Engineer: The target is an SRPBCC family protein from Bacillaceae, possibly just one domain of it, and the binder is a helical minibinder of 65 residues.

Target: MIKVNVSVNINKPHQEIFAYIANFENNPKWQGGMLEATFTSDGPLQKGSTYEQVATFLGKKIYTSFEVIQFEKDHLIKINSVESSFPITVTRIVEPKAAGTKVSAIVEGDASKFFKVAKGLLKAMVKHSVTSDYKRLKKLMGN

Starting binder: MSELKKYLIKQKKKLEKKLKRLKKSKNKDSKKIKEVEELIEEIEAFVKYSTEELEDVMEQMVRNF

Co-folded model of the target and the binder:
């Protein structure tokens, strides 16, 4: 199991940030290499909502479907990959602070097929990617 | 050679340059030096031993959130 935790402080109300990052169709605006993200479920965002995304890496398009497995408005949204041989769980958290909002991402992946040496490399690559994305989110939303 | 292996070889070269700079510093950061050395070794092992399945997993996990 690989686990990466990244956080940034953004000088905006937590409700505004949550609404932005929970709308997964915004993902291409702030995540590097993200081409498209589209809700595939109907109705309001809730546990059980689904979306599909298309990302690019090294000239390859990568298609992934996600399902919302936990939803706490203005606080936390947790998603799981669907029909993946390598399950990925992503948690996005907003926490109001005295000044601004702490925005956190927790990425968890089943790396049971990796030998011990490659797990460190995988973790480093994921941490770099997530860090870069959340720095971009901070710049986009101000401060 | 796969695109992922080519990419990792390029990253290894950047890490080797970084390692040289860290080792030349008067206030050597031994923890950082060890981290960079371990990443270089992991890249070498991945390039030598990885399978298509492991490459697919790494690519999916880097860009799937």
């Amino acid at each position: 199991m690989i686990k990466v935790n990244v956080s940034v402080n953004i000088n905006k109300p937590h409700q505004e940030i949550f609404a932005y990052i929970a709308n997964f169709e915004n993902n291409p605006k702030w995540q590097g290499g993200m081409l498209e993200a589209t809700f595939t479920s109907d109705g309001p965002l809730q546990k059980g909502s689904t979306y599909e995304q298309v990302a690019t890496f090294l000239g390859k398009k990568i298609y992934t479907s996600f399902e919302v497995i936990q939803f706490e408005k203005d606080h936390l949204i947790k998603i799981n990959s669907v029909e993946s041989s390598f399950p990925i769980t992503v948690t996005r958290i907003v926490e109001p602070k005295a000044a601004g909002t702490k925005v956190s991402a927790i990425v968890e992946g089943d790396a049971s097929k990796f030998f011990k040496v490659a797990k460190g490399l995988l973790k480093a690559m994921v941490k770099h990617s997530v860090t870069s994305d959340y720095k971009r989110l901070k710049k986009l939303m101000g401060n | 050679m796969s695109e992922l292996k080519k990419y990792l070889i390029k990253q290894k070269k950047k890490l080797e340059k970084k390692l040289k700079r860290l080792k030349k510093s008067k206030n050597k950061d031994s923890k950082k030096i060890k981290e960079v050395e371990e990443l270089i070794e992991e890249i070498e092992a991945f390039v030598k031993y990885s399978t298509e399945e492991l490459e697919d997993v790494m690519e999916q996990m880097v860009r799937n959130f």

What is the site like?

Analyst: It spans the target's helix from Lys119 to Asp133, neighbouring strands, and loops carrying Leu58, Phe86, Phe114 and Phe115. Much of it is hydrophobic, with polar residues such as Gln31, Thr64 and Ser129 near the binder's tail. All structures and outcomes here are computed predictions, untested by experiment.

Engineer: In that tail, binder Asn64 touches and hydrogen-bonds to target Thr64. Weaker or stronger: the binder with asparagine 64 to glycine?

Analyst: Stronger, by prediction, so this variant becomes the current lead. Gly64 gives up the bond and only grazes the target, but binder Arg63 gains target Ala55, and binder Phe65 gains target Phe66 while losing a backbone bond to Gln31. Glycine may let this particular tail settle more comfortably.

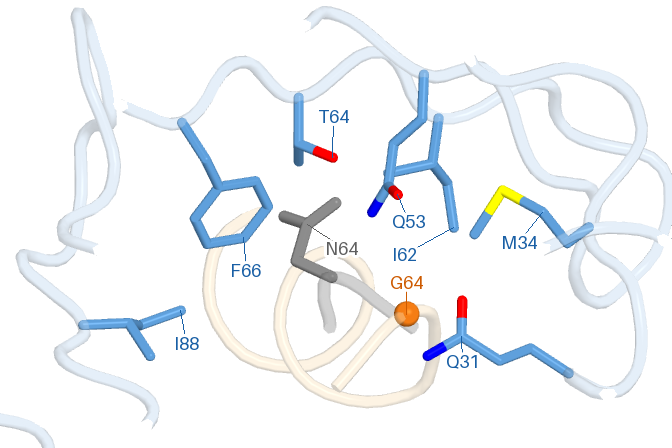
Asparagine 64 to glycine near target Gln53, Thr64 and Phe66, with the old side chain gray, the new residue orange and target residues blue. In every panel, a dashed line is a polar contact in that particular model; the text counts only contacts that most of the models share.

Engineer: Glu42, in the binder's second helix, lies against target Val117 and Gly120 and hydrogen-bonds to the backbone of Gly120 and Leu121. Can you tell me whether glutamate 42 to glutamine improves or worsens predicted binding?

Analyst: It improves it, and the replacement is kept. Gln42 still touches Val117 and Gly120 but loses those bonds, so the contacts don't explain the gain. A neutral amide may be cheaper to bury beside these nonpolar residues.

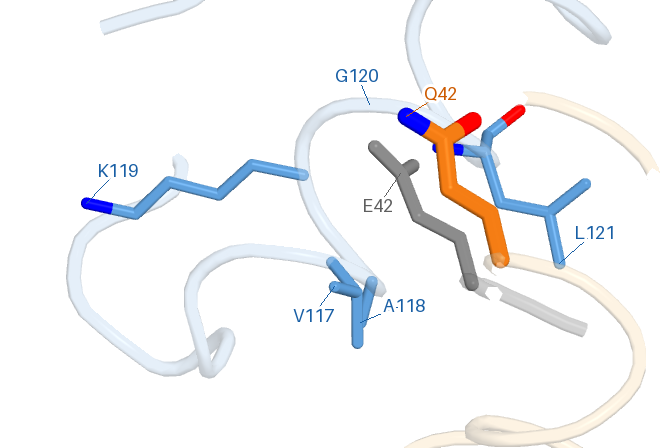
Glutamate 42 to glutamine beside target Val117, Gly120 and Leu121.

Engineer: Leu54, in the binder's third helix, rests on target Phe114 and Phe115. Would leucine 54 to aspartate be a step backward?

Analyst: No, a predicted step forward, and it carries over. Asp54 keeps both contacts and adds a hydrogen bond to the backbone of Phe115. Binder Gln42 also regains its bond to target Gly120. A short carboxylate seems well placed to accept a bond from this loop's backbone, despite the aromatic surroundings.

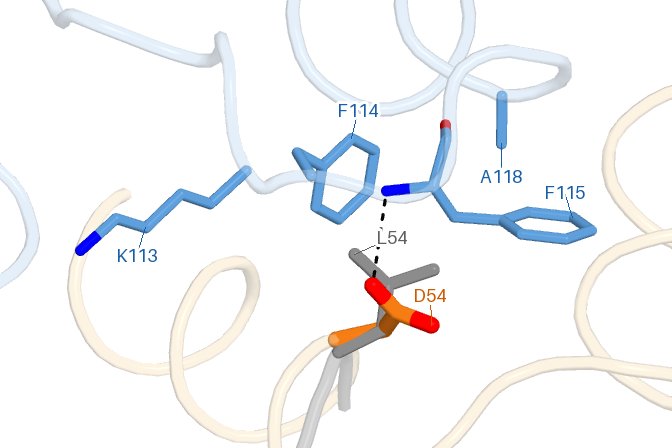
Leucine 54 to aspartate beside target Phe114 and Phe115.

Engineer: Lys10, in the binder's first helix, has no lasting contact with the target. Predict the direction in which lysine 10 to glutamate shifts affinity.

Analyst: Neither direction; predicted affinity is about unchanged, and the current lead stays. Glu10 also sits clear of the target, which probably explains why reversing the charge matters so little.

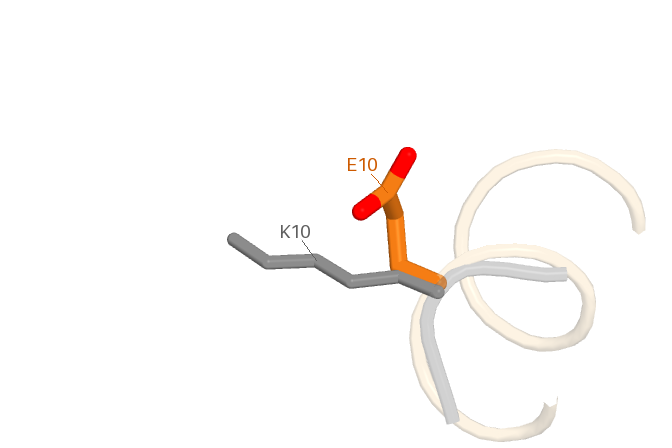
Lysine 10 to glutamate, with no target residue close enough to draw.

Engineer: This variant combines leucine 15 to tyrosine, valine 57 to isoleucine and phenylalanine 65 to histidine. Binder Leu15 is off the interface, and Val57 touches target Phe86 and Phe114. The terminal Phe65 sits among target Phe66, Ile88, Val90, Val107 and Val130, its backbone bonded to Arg92 and Tyr134. Does the combination help or hurt?

Analyst: It helps in the model, and all three join the current lead. Tyr15 stays off the interface, while Ile57 adds target Lys113. His65 keeps Val107 and Val130, hydrogen-bonds to Ser129 and Asp133, and makes backbone bonds to Gln31 and Arg92. A polar ring plausibly suits this mixed pocket, but no single replacement can take the credit.

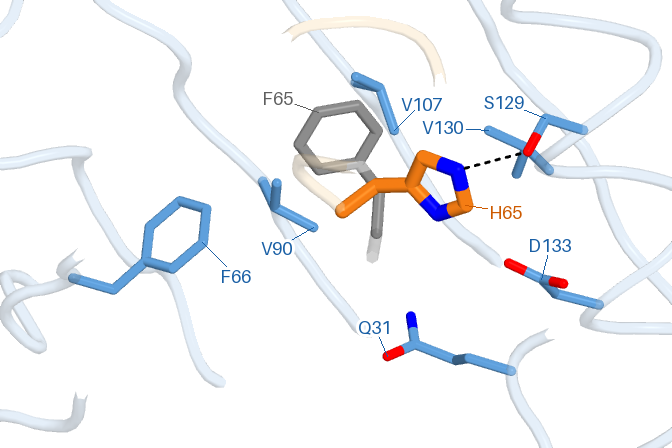
Phenylalanine 65 to histidine among target Val107, Ser129, Val130 and Asp133.

Engineer: Phe46, in the binder's second helix, contacts target Phe114 and Ala118. Is predicted binding better after phenylalanine 46 to tyrosine, or not?

Analyst: It's worse, so Phe46 stays. Tyr46 keeps both contacts and reaches Leu121, but its hydroxyl finds no bonding partner on the target. Burying that group in a nonpolar patch may be costly.

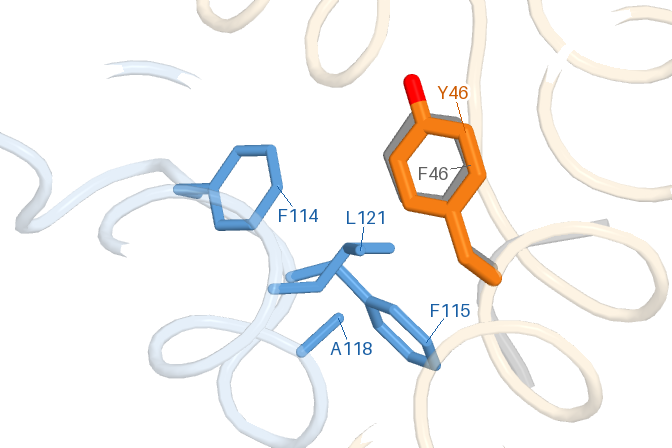
Phenylalanine 46 to tyrosine near target Phe114, Ala118 and Leu121.

Engineer: Binder Arg63 lies along target Ala55, Phe57 and Ile62. It hydrogen-bonds to Ser129 and the backbone of Gly32 and Thr56, and its own backbone bonds to Gln53. Weaker or stronger with arginine 63 to lysine?

Analyst: Neither, in the prediction, and arginine stays. Lys63 loses the Thr56 and Ser129 bonds but keeps the rest, while binder His65 also loses its Ser129 bond. A long, positively charged side chain seems sufficient.

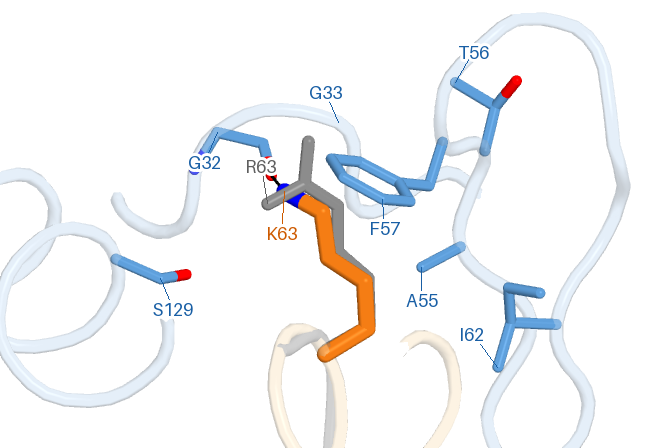
Arginine 63 to lysine near target Gly32, Phe57, Ile62 and Ser129.

Engineer: Binder Gly64 now just brushes target residues including Gln53, Thr64, Phe66 and Ile88. Does going back, glycine 64 to asparagine, improve or worsen predicted binding?

Analyst: Neither; it looks neutral, and glycine remains. Asn64 bonds to Gln53 and Thr64 and touches Phe66 and Ile88. However, binder Arg63 loses its Gln53 bond, and both Arg63 and His65 lose their bonds to target Ser129. These changes may cancel, and glycine's earlier advantage apparently depended on the surrounding sequence.

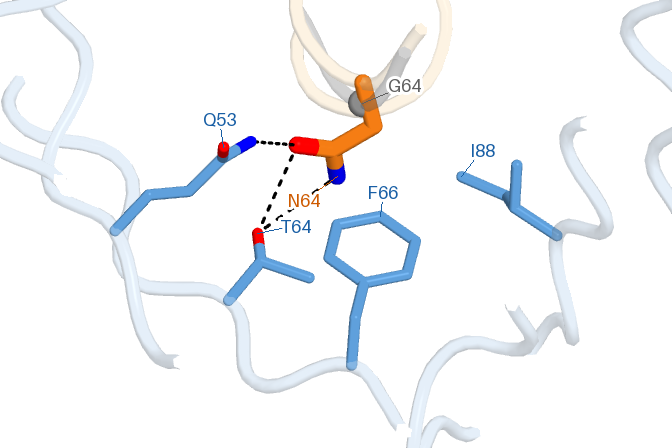
Glycine 64 to asparagine beside target Gln53, Thr64, Phe66 and Ile88.

Engineer: Take glutamate 52 to proline, glutamine 60 to arginine and histidine 65 to arginine together. Binder Glu52 has no persistent target contact. Gln60 touches target Ile62 and Phe86 and bonds to Thr64 and the Tyr63 backbone, while His65 bonds to Ser129 and Asp133. Would this be a step backward?

Analyst: No, the prediction is more like standing still, so none is adopted. Pro52 stays clear of the target, and Arg60 keeps only Ile62 and the Tyr63 bond. Arg65 still bonds to Ser129 and forms a salt bridge with Asp133. That pocket seems to accommodate another hydrogen-bond donor, though opposing effects could be hidden here.

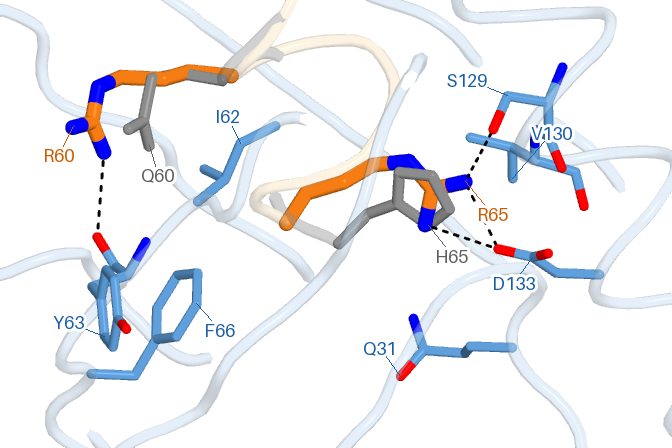
Histidine 65 to arginine and glutamine 60 to arginine, with target Ile62, Tyr63, Ser129 and Asp133.

Engineer: Binder Gly64 still only skims the target's strands. Which way would you expect glycine 64 to alanine to shift affinity?

Analyst: Neither way; affinity is likely unchanged, and the current lead holds. The methyl group meets target Phe66 and Ile88, so there appears to be room for it but little to gain.

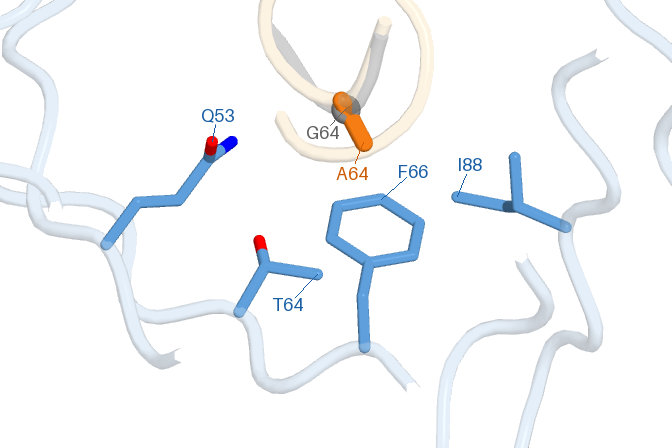
Glycine 64 to alanine near target Phe66 and Ile88.

Engineer: Glu59, in the binder's third helix, touches target Phe57 and forms a salt bridge with Lys60. Does glutamate 59 to histidine help or hurt?

Analyst: Neither, as modelled, so glutamate stays. His59 loses the salt bridge but touches Phe57, Lys60 and now Ile62. The extra contact may compensate, or the charge pair may contribute little.

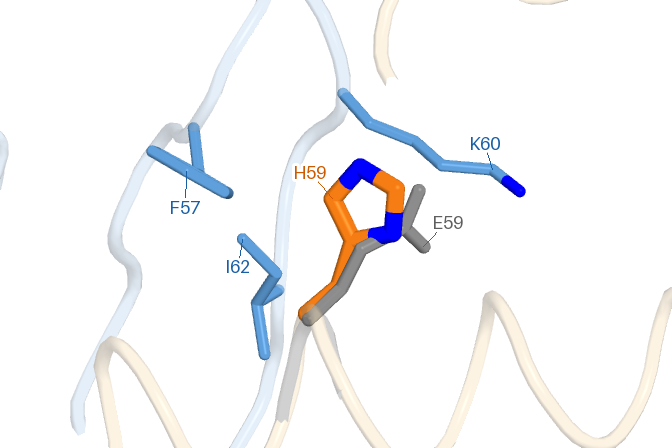
Glutamate 59 to histidine beside target Phe57, Lys60 and Ile62.

Engineer: Consider alanine 45 to tryptophan, methionine 58 to tyrosine and glutamine 60 to isoleucine. Binder Ala45 touches target Phe115, and Met58 nestles among Phe114, Leu121, Leu122 and Met125. Gln60 has its bonds to target Tyr63 and Thr64. Is predicted binding better afterwards, or not?

Analyst: It's far worse, and the variant is dropped. Trp45 adds target Val117, Tyr58 trades Leu121 for Phe57, and Ile60 loses both bonds, touching only Phe86. Crowding by rigid rings or the loss of polar contacts could be responsible, but the effects can't be separated.

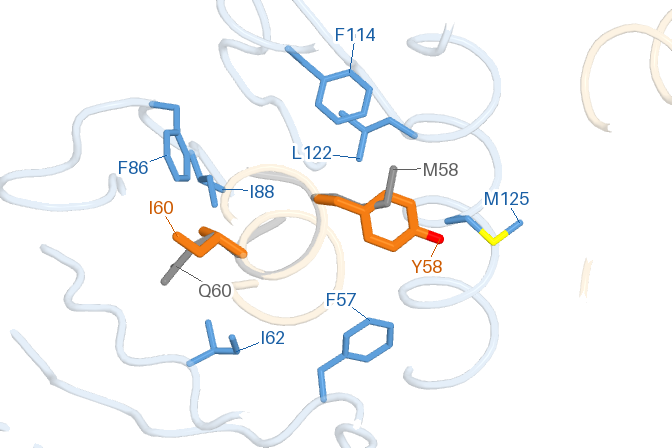
Methionine 58 to tyrosine and glutamine 60 to isoleucine, with target Phe57, Phe86, Phe114, Leu122 and Met125.

Engineer: Now glutamine 60 to arginine alone, where the binder's glutamine touches target Ile62 and Phe86 and bonds to Tyr63 and Thr64. Weaker or stronger?

Analyst: Neither is predicted, and glutamine is retained. Arg60 loses the Thr64 bond, keeps the other contacts and adds a salt bridge with target Glu83. It looks like an even exchange between long polar side chains.

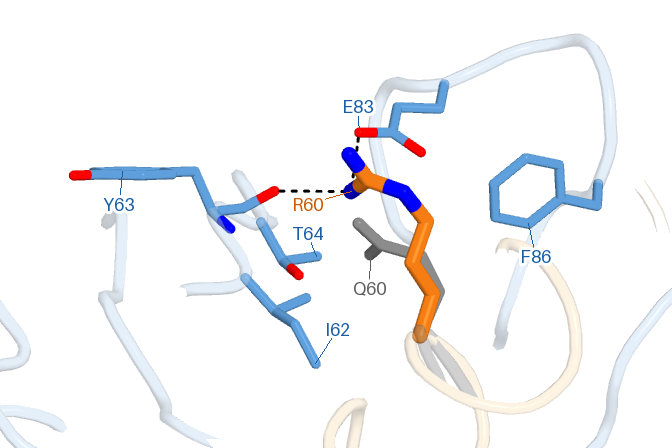
Glutamine 60 to arginine near target Ile62, Tyr63, Thr64 and Glu83.

Engineer: Back to binder Phe46, against target Phe114 and Ala118. Can you tell me whether phenylalanine 46 to leucine improves or worsens predicted binding?

Analyst: It worsens it, so phenylalanine stays. Leu46 keeps both contacts and adds Phe115, although binder Leu8 loses target Leu121. Together with the tyrosine result, this suggests the patch prefers a flat, wholly nonpolar ring.

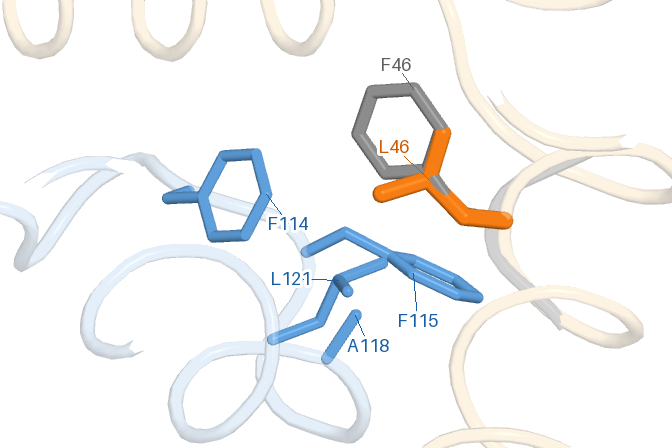
Phenylalanine 46 to leucine near target Phe114, Phe115 and Ala118.

Engineer: Another variant has glutamate 3 to phenylalanine, leucine 39 to tyrosine and aspartate 54 to glutamine. Binder Glu3 grazes target Leu58, and Leu39 grazes Gly120, Leu121 and Ala124. Asp54 touches Phe114 and Phe115 and bonds to the latter's backbone. Would this be a step backward?

Analyst: Yes, modelled binding worsens, and none is kept. Phe3 remains marginal, while Tyr39 settles against Leu121 and Ala124. Gln54 leaves Phe115 and bonds to the Lys113 backbone instead, and binder Gln42 loses its bonds to target Gly120 and Leu121. Those lost bonds may matter, but the blame can't be assigned to one replacement.

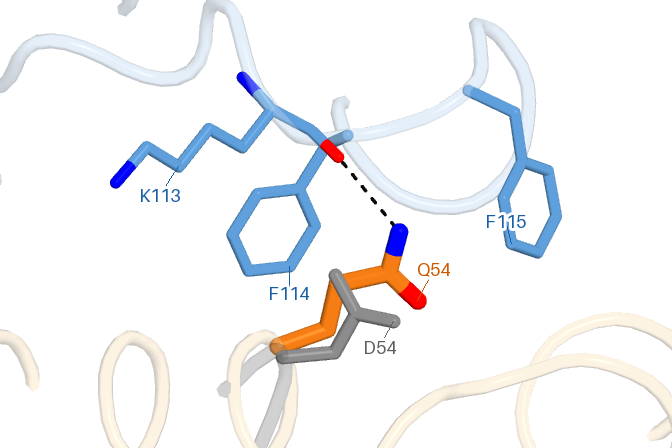
Aspartate 54 to glutamine beside target Lys113, Phe114 and Phe115.

Engineer: With binder Asp54 bonded to the target's Phe115 backbone, predict the direction in which aspartate 54 to glutamate shifts affinity.

Analyst: Downward; affinity likely drops, so aspartate stays. Glu54 touches both phenylalanines but lacks the bond, and binder Ala45 and Tyr49 lose contact with target Phe115. The charge is identical, so the extra methylene probably puts the carboxylate out of position.

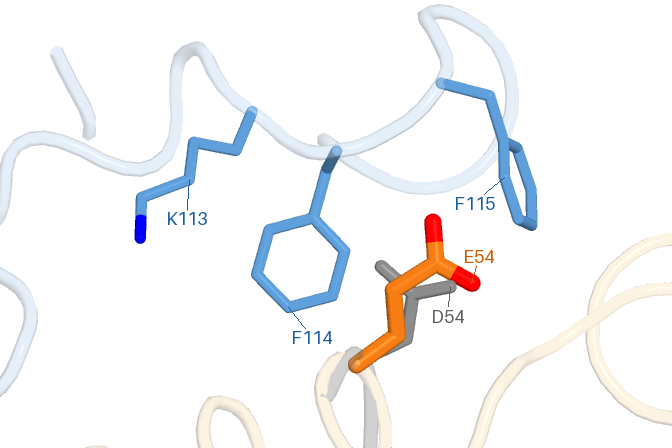
Aspartate 54 to glutamate beside target Phe114 and Phe115.

Engineer: Met61, in the binder's third helix, reaches target Ile2, Ile88, Gly109, Leu122 and Val126. Does methionine 61 to proline help or hurt?

Analyst: It hurts badly in the prediction and is discarded. The variant has no reliable modelled placement, so its contacts can't be described. Proline probably both empties a hydrophobic pocket and distorts the helix, since it lacks a backbone amide hydrogen.

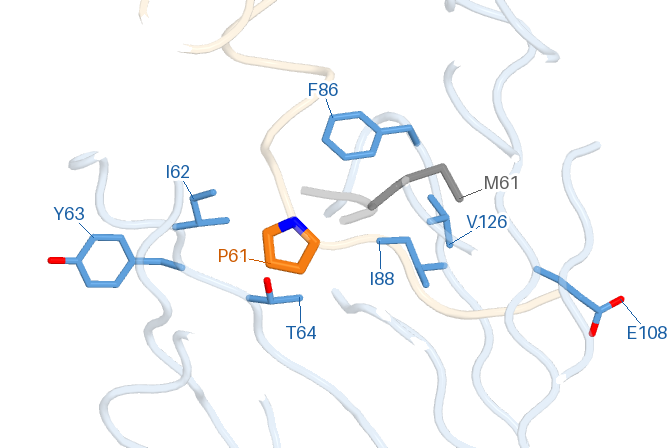
Methionine 61 to proline, overlaid on the earlier design's pose near target Phe86, Ile88 and Val126.

Engineer: Which design comes out best overall?

Analyst: The current lead, carrying Tyr15, Gln42, Asp54, Ile57, Gly64 and His65. It is predicted to bind far better than the starting design, with a confidently modelled interface.

Final binder: MSELKKYLIKQKKKYEKKLKRLKKSKNKDSKKIKEVEELIEQIEAFVKYSTEEDEDIMEQMVRGH

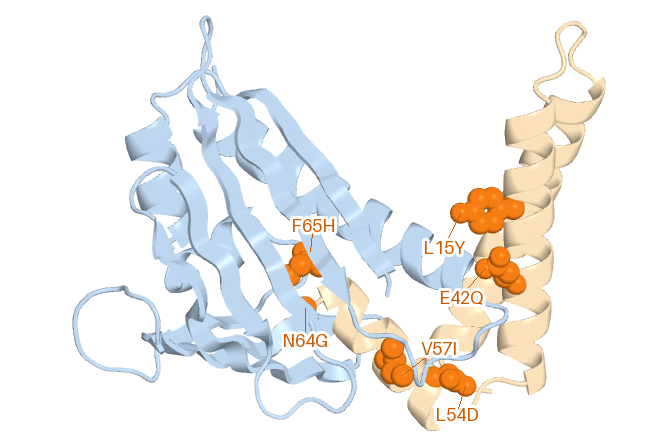
The final complex, with the target pale blue, the binder pale orange and side chains that differ from the start as orange spheres.

Engineer: So what does this target want from a binder?

Analyst: The predictions favor a hydrophobic centre with well-placed polar groups around it. Binder Met61 reaches between the target's strands and helix, while Phe46, Ile57 and Met58 gather around target Phe114. Binder Leu4, Tyr7, Leu8, Ile43 and Val62 cover target Phe57, Leu58, Leu121 and Met125, though none was varied.

Among the binder's polar positions, they favor a short aspartate at 54 for the target's Phe115 backbone and a neutral glutamine at 42. Long polar side chains suit 60 and 63. A hydrogen-bond donor at 65 fits target Ser129 and Asp133, although it was never changed alone. Binder positions 10, 59 and, in the later design, 64 tolerate the replacements tried.

They argue against proline at 61, tyrosine or leucine at 46, a longer side chain at 54, and the combination of Trp45, Tyr58 and Ile60. Extra contacts alone don't ensure better predicted binding here; shape and hydrogen-bond geometry appear to matter more.